Side-chain substitutions in a minibinder against a Methanomicrobiaceae protein

The surface covered by the binder was a largely nonpolar patch, formed by one face of a helix and a neighbouring strand and loop, with charged side chains at its rim. It belonged to the water stress and hypersensitive response domain-containing protein from Methanomicrobiaceae, and the binder was a helical minibinder of 80 residues.

Target sequence: MSPRHLYSIEVENITVHRCSLTEIACDVKIYITNRTPVRVTINRIPFTLTFTEPGNGAIHCLGTGEARPVTIAPGGVAGISVPVAIRNHAAIFLMTATPGNRHPVKIQGRALVDAKITELEIPFEQMITIPPLLRK

Starting binder sequence: SVKEEILEEVEGEEDVEKRMKLMRHYIFFLFSQLGDPDPEETREQLAAMSEKELLENLEVFLSRMPKEKKKEAKEWVKSQ

In silico complex, binder last:
């Protein structure tokens, strides 16, 4: 039985709060589903945001985040909002994207589940779209 | 290319203070063309950057911005 049938992670969206020359401040909303009959604690959810340039395949690390511990009721769902700052060259790169062009961003991470005897690692990887950042 | 002309202009300025001021002007204008929501914050951020940071950011703007916007930047910077 795969651990992913017991727990699932889904990224809902990225919400942008602020854009400046040096920083894009945003929140990543993550939902975790506990399909087991027992209460579970997720110790941490570290993740990375990356972008791959279409033409040359260059990979840009946009930023990282890590959710704080969360406890999920039996058969329940928990939503977590995790702050992420995209800084420096990565911020400028995203802000200079062509108008109206949505940039697919890859979020890749792992939820570390306290299974009492061991810590289970539930990997997740998803493509998400960053909303328009600046008006021209 | 216009990017090379701007970089040559910047690199040709021997006075560090003048070179950094030149880079700040270019970045300020180019970011304004993207719809800078807080120009006063931008000025503060640029003033806090090292020469290395200014050059790195300028190179990204020059690589990413349209040629016409880079030409406009040259004219605006000259008038400053």

All structures and changes in binding described here came from computation, not experiment. Each variant carried one substitution in the binder and was compared with the template, meaning the best design up to that point.

Q33Y, in the binder's second helix, was predicted to leave binding about the same. The glutamine only grazed target K136, and the larger tyrosine found no lasting partner on the target.

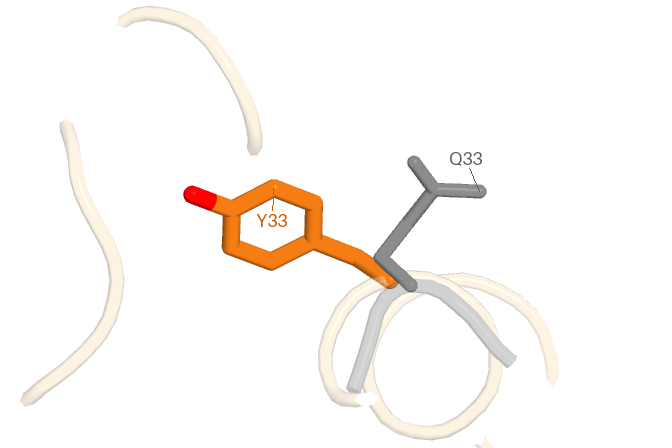
Q33Y, with the old side chain in gray and the new in orange; target residues are blue in close-ups, but none is near enough to be drawn here. Here and below, any dashes link polar atoms that lie close in one sampled model; the text goes by what most predictions agree on, which may be fewer bonds.

Q33E also made no appreciable difference to predicted binding. A glutamate could in principle have paired with target K136, but no steady contact formed, suggesting that this position lay too far out to contribute.

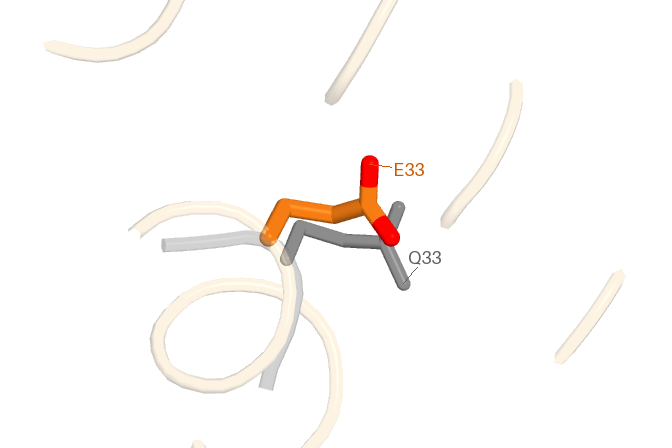
Q33E, with no target residue near enough to be drawn.

N57Y, in the fourth helix, was predicted to improve binding. The asparagine had rested against target I92 alone, whereas the tyrosine also reached L21, T22 and N88. Its ring probably helped by spanning the space between the target's helix and the adjacent loop. This variant became the template.

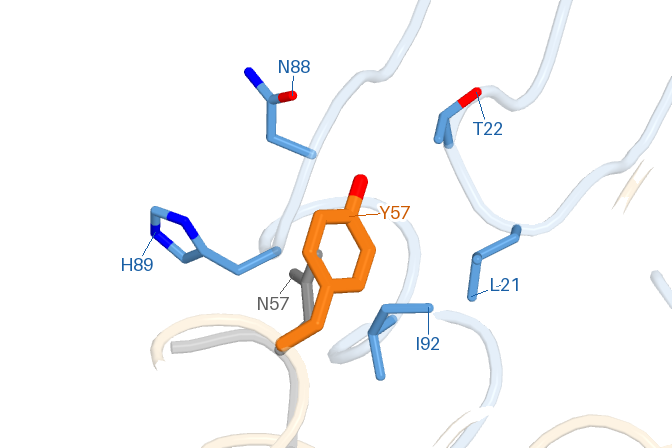
N57Y with target L21, T22, N88, H89 and I92.

L46W, in the third helix, was predicted to impair binding severely. The leucine had fitted against target L21, but the tryptophan hardly reached it. Binder T42 also lost L21, and binder P37 lost target L134. A few contacts appeared elsewhere, so the bulky indole seemed to have shifted the interface at the expense of the fit around L21.

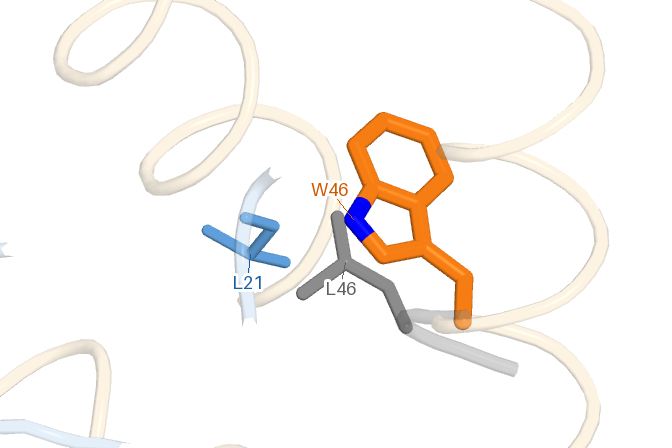
L46W beside target L21.

With F31M, in the second helix, predicted binding was essentially unchanged. Methionine covered target S20, L21 and M95 as phenylalanine had, so a flexible nonpolar chain could apparently stand in for the ring. The template kept F31.

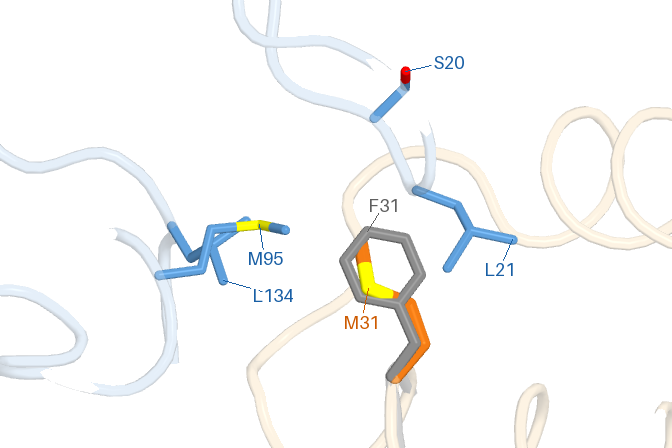
F31M with target S20, L21, M95 and L134.

F61N, in the fourth helix, was predicted to diminish binding sharply. The phenylalanine had lain against target L21 and I92, and with asparagine the binder could no longer be placed reliably. That left no new contacts to interpret, but a short polar amide was probably a poor partner for these aliphatic side chains.

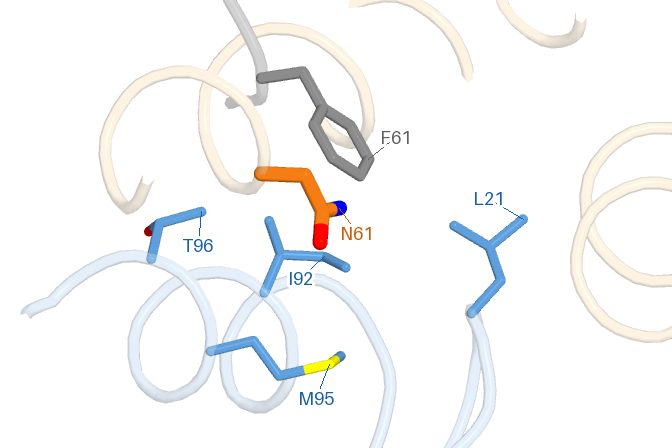
F61N laid onto the template's pose, with target L21, I92, M95 and T96.

F31Y left predicted binding about where it was. The tyrosine retained target S20, L21 and M95, reached L134, and hydrogen bonded to the backbone of S20 and L21. Those bonds may only have repaid the cost of taking a hydroxyl out of water, and the substitution was not carried forward.

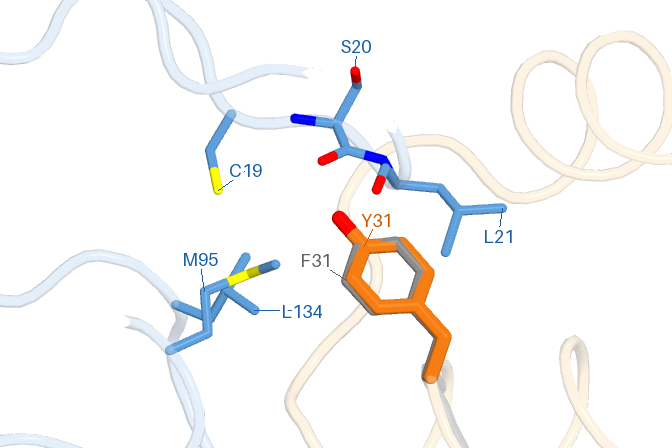
F31Y with target C19, S20, L21, M95 and L134.

F61W was predicted to boost binding. The tryptophan held on to target L21 and I92 and extended to T96. Elsewhere, binder L34 gained target M95, binder V60 gained target H89, and binder R64 hydrogen bonded to the backbone of target F93, although binder M49 lost target L21. The broader ring seemed to seat the binder more fully against the target's helix. The template now carried N57Y/F61W.

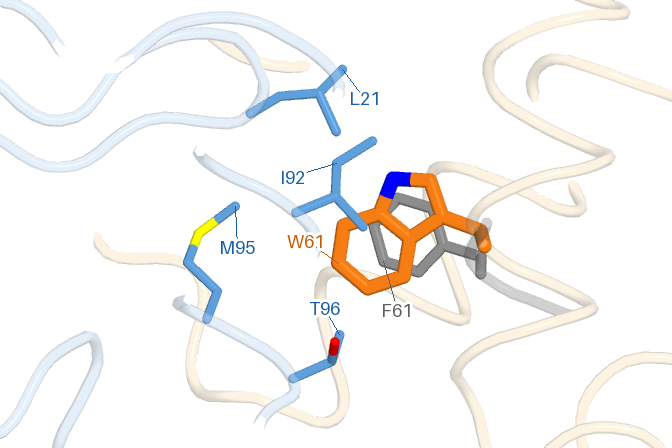
F61W with target L21, I92, M95 and T96.

M65T, in the loop after the fourth helix, had little effect on predicted binding. The methionine had only brushed target T96, and the threonine made no persistent contact, so there was probably little to lose.

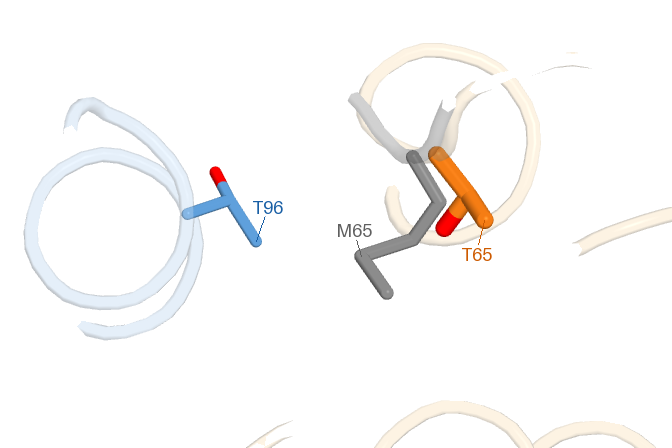
M65T near target T96.

I27V, in the second helix, was likewise predicted to be neutral for binding. Valine, one carbon smaller but also branched at the beta carbon, preserved the contact with target L21. The template kept its isoleucine.

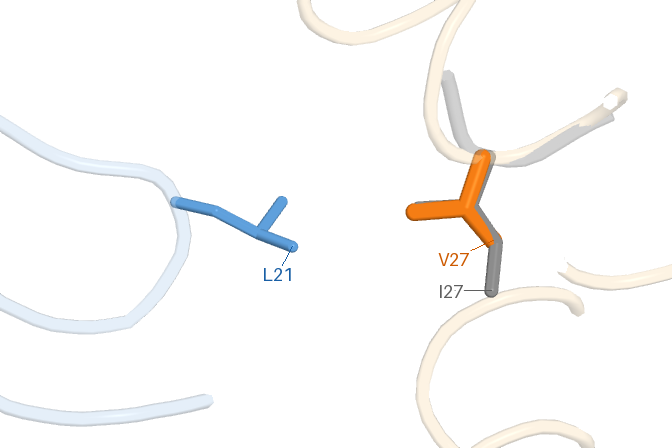
I27V beside target L21.

I27L was predicted to impair binding. The contact with target L21 became marginal, while binder Y57 came away from L21 and binder Q45 no longer nestled against target T22. Since leucine matches isoleucine in size, and valine had been tolerated, the position of the branch probably mattered more than volume.

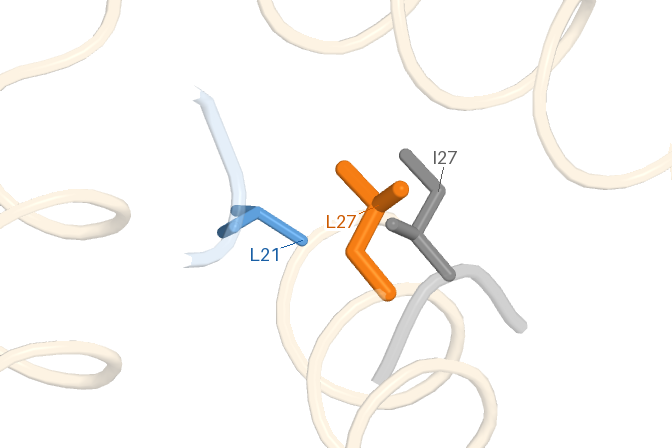
I27L beside target L21.

L46H was predicted to diminish binding greatly. Leucine had sat against target L21, but the histidine variant gave no trustworthy arrangement of the complex. Together with the tryptophan result, this suggested a snug aliphatic site ill suited to flat, rigid rings.

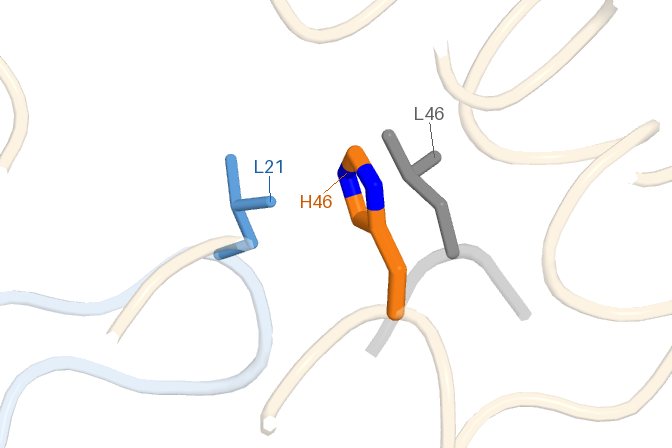
L46H beside target L21.

E41K, in the third helix, produced no real change in predicted binding. The charge reversal removed a salt bridge to target R18, and the lysine found no stable partner. That ion pair was apparently worth little, as is common where water can compete for the charges.

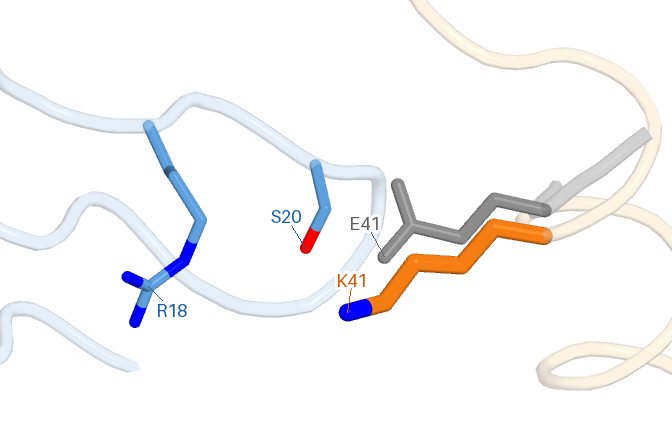
E41K with target R18 and S20.

Y57L was predicted to diminish binding. In this template the tyrosine touched target L21, T22, N88 and I92 and also hydrogen bonded to N88, whereas leucine kept only L21 and I92. Binder Q45 lost its hydrogen bonds to target S20 and T22 as well. Like the original asparagine, leucine probably lacked the reach to fill this site, and nonpolar character alone did not make up for it.

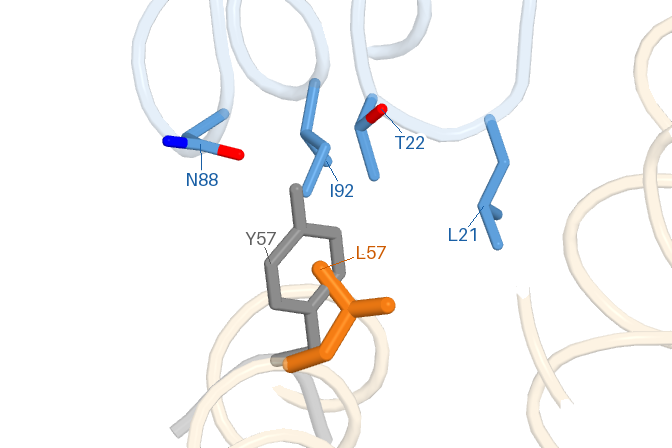
Y57L with target L21, T22, N88 and I92.

At the end of the fourth helix, R64L was predicted to impair binding. The arginine had lain along target F93 and T96, formed a salt bridge with E53, and hydrogen bonded to T96 and the backbone of F93. Leucine made nonpolar contact with target I92, F93 and T96 but could replace none of the polar bonds, which likely accounted for the loss.

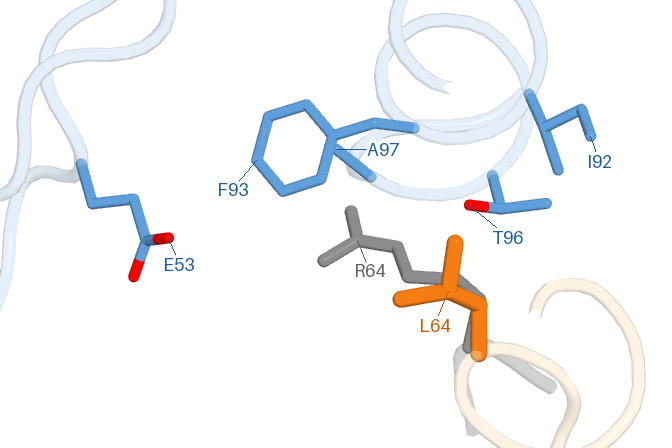
R64L with target E53, I92, F93, T96 and A97.

E41I was predicted to impair binding heavily. The glutamate had paired with target R18, and the isoleucine variant could not be positioned on the target with any certainty. The contacts did not explain this, because lysine had given up the same salt bridge without penalty. A nonpolar, beta-branched residue may have disturbed the third helix, but that remained conjecture.

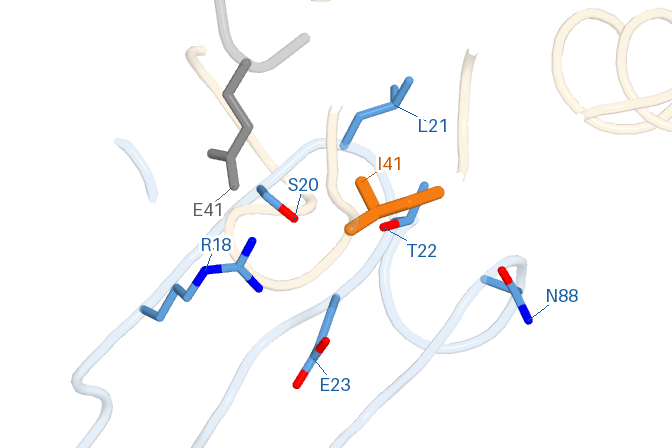
E41I laid onto the template's pose, with target R18, S20, L21, T22, E23 and N88.

Predicted binding held steady with V60I, in the fourth helix. Both side chains leaned on target H89 and I92, so the extra carbon was accommodated without finding a new partner. The valine stayed.

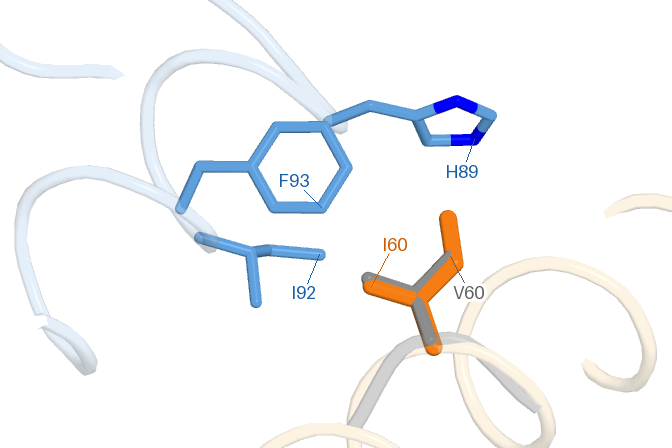
V60I with target H89, I92 and F93.

E41D was predicted neither to improve nor to impair binding. The shorter aspartate still formed the salt bridge with target R18, and binder Q45 gained a hydrogen bond to the backbone of target T22, to no evident advantage. The template kept E41.

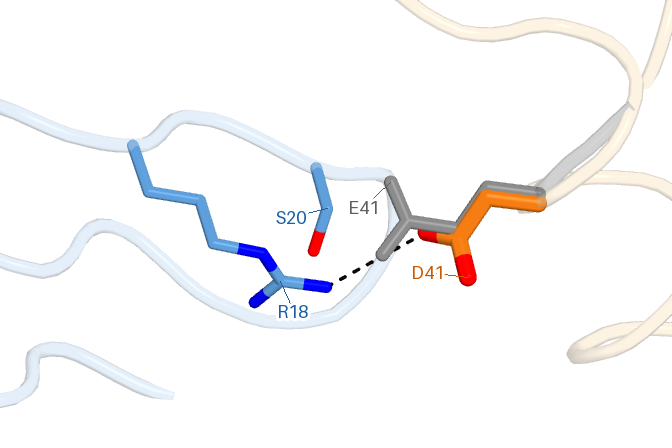
E41D with target R18 and S20.

The best design overall was N57Y/F61W. Together, its two substitutions were predicted to improve binding greatly over the starting design, and its interface was modelled with confidence.

Final binder sequence: SVKEEILEEVEGEEDVEKRMKLMRHYIFFLFSQLGDPDPEETREQLAAMSEKELLEYLEVWLSRMPKEKKKEAKEWVKSQ

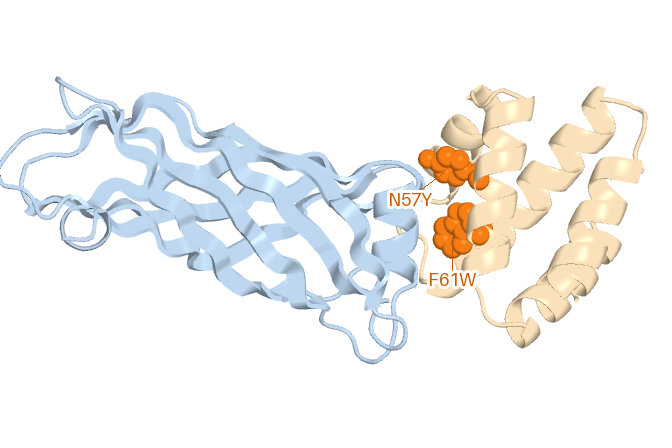
The final complex, with the target in pale blue, the binder in pale orange and the N57Y/F61W side chains as orange spheres.

The predictions favored a binder that enclosed target L21 and continued across I92 and T96 on the neighbouring helix. Large aromatics suited the binder's fourth helix: tyrosine at 57, which also reached target T22 and N88, and tryptophan at 61. Elsewhere around target L21, shape appeared to count for more than bulk, with leucine preferred at binder position 46 and beta-branched isoleucine or valine at 27, while 31 accepted phenylalanine, methionine or tyrosine. Among polar residues, arginine at binder position 64 was favored, probably for its bonds to target E53, F93 and T96. Binder Q45 hydrogen bonded to target S20 and T22 but was never itself substituted.

The binder substitutions to avoid, according to the predictions, were above all a small polar residue at 61, tryptophan or histidine at 46, and isoleucine at 41, where either charge was tolerated. Leucine at 27, 57 or 64 carried a smaller but clear penalty, and the substitutions tried at 33, 60 and 65 offered no predicted gain.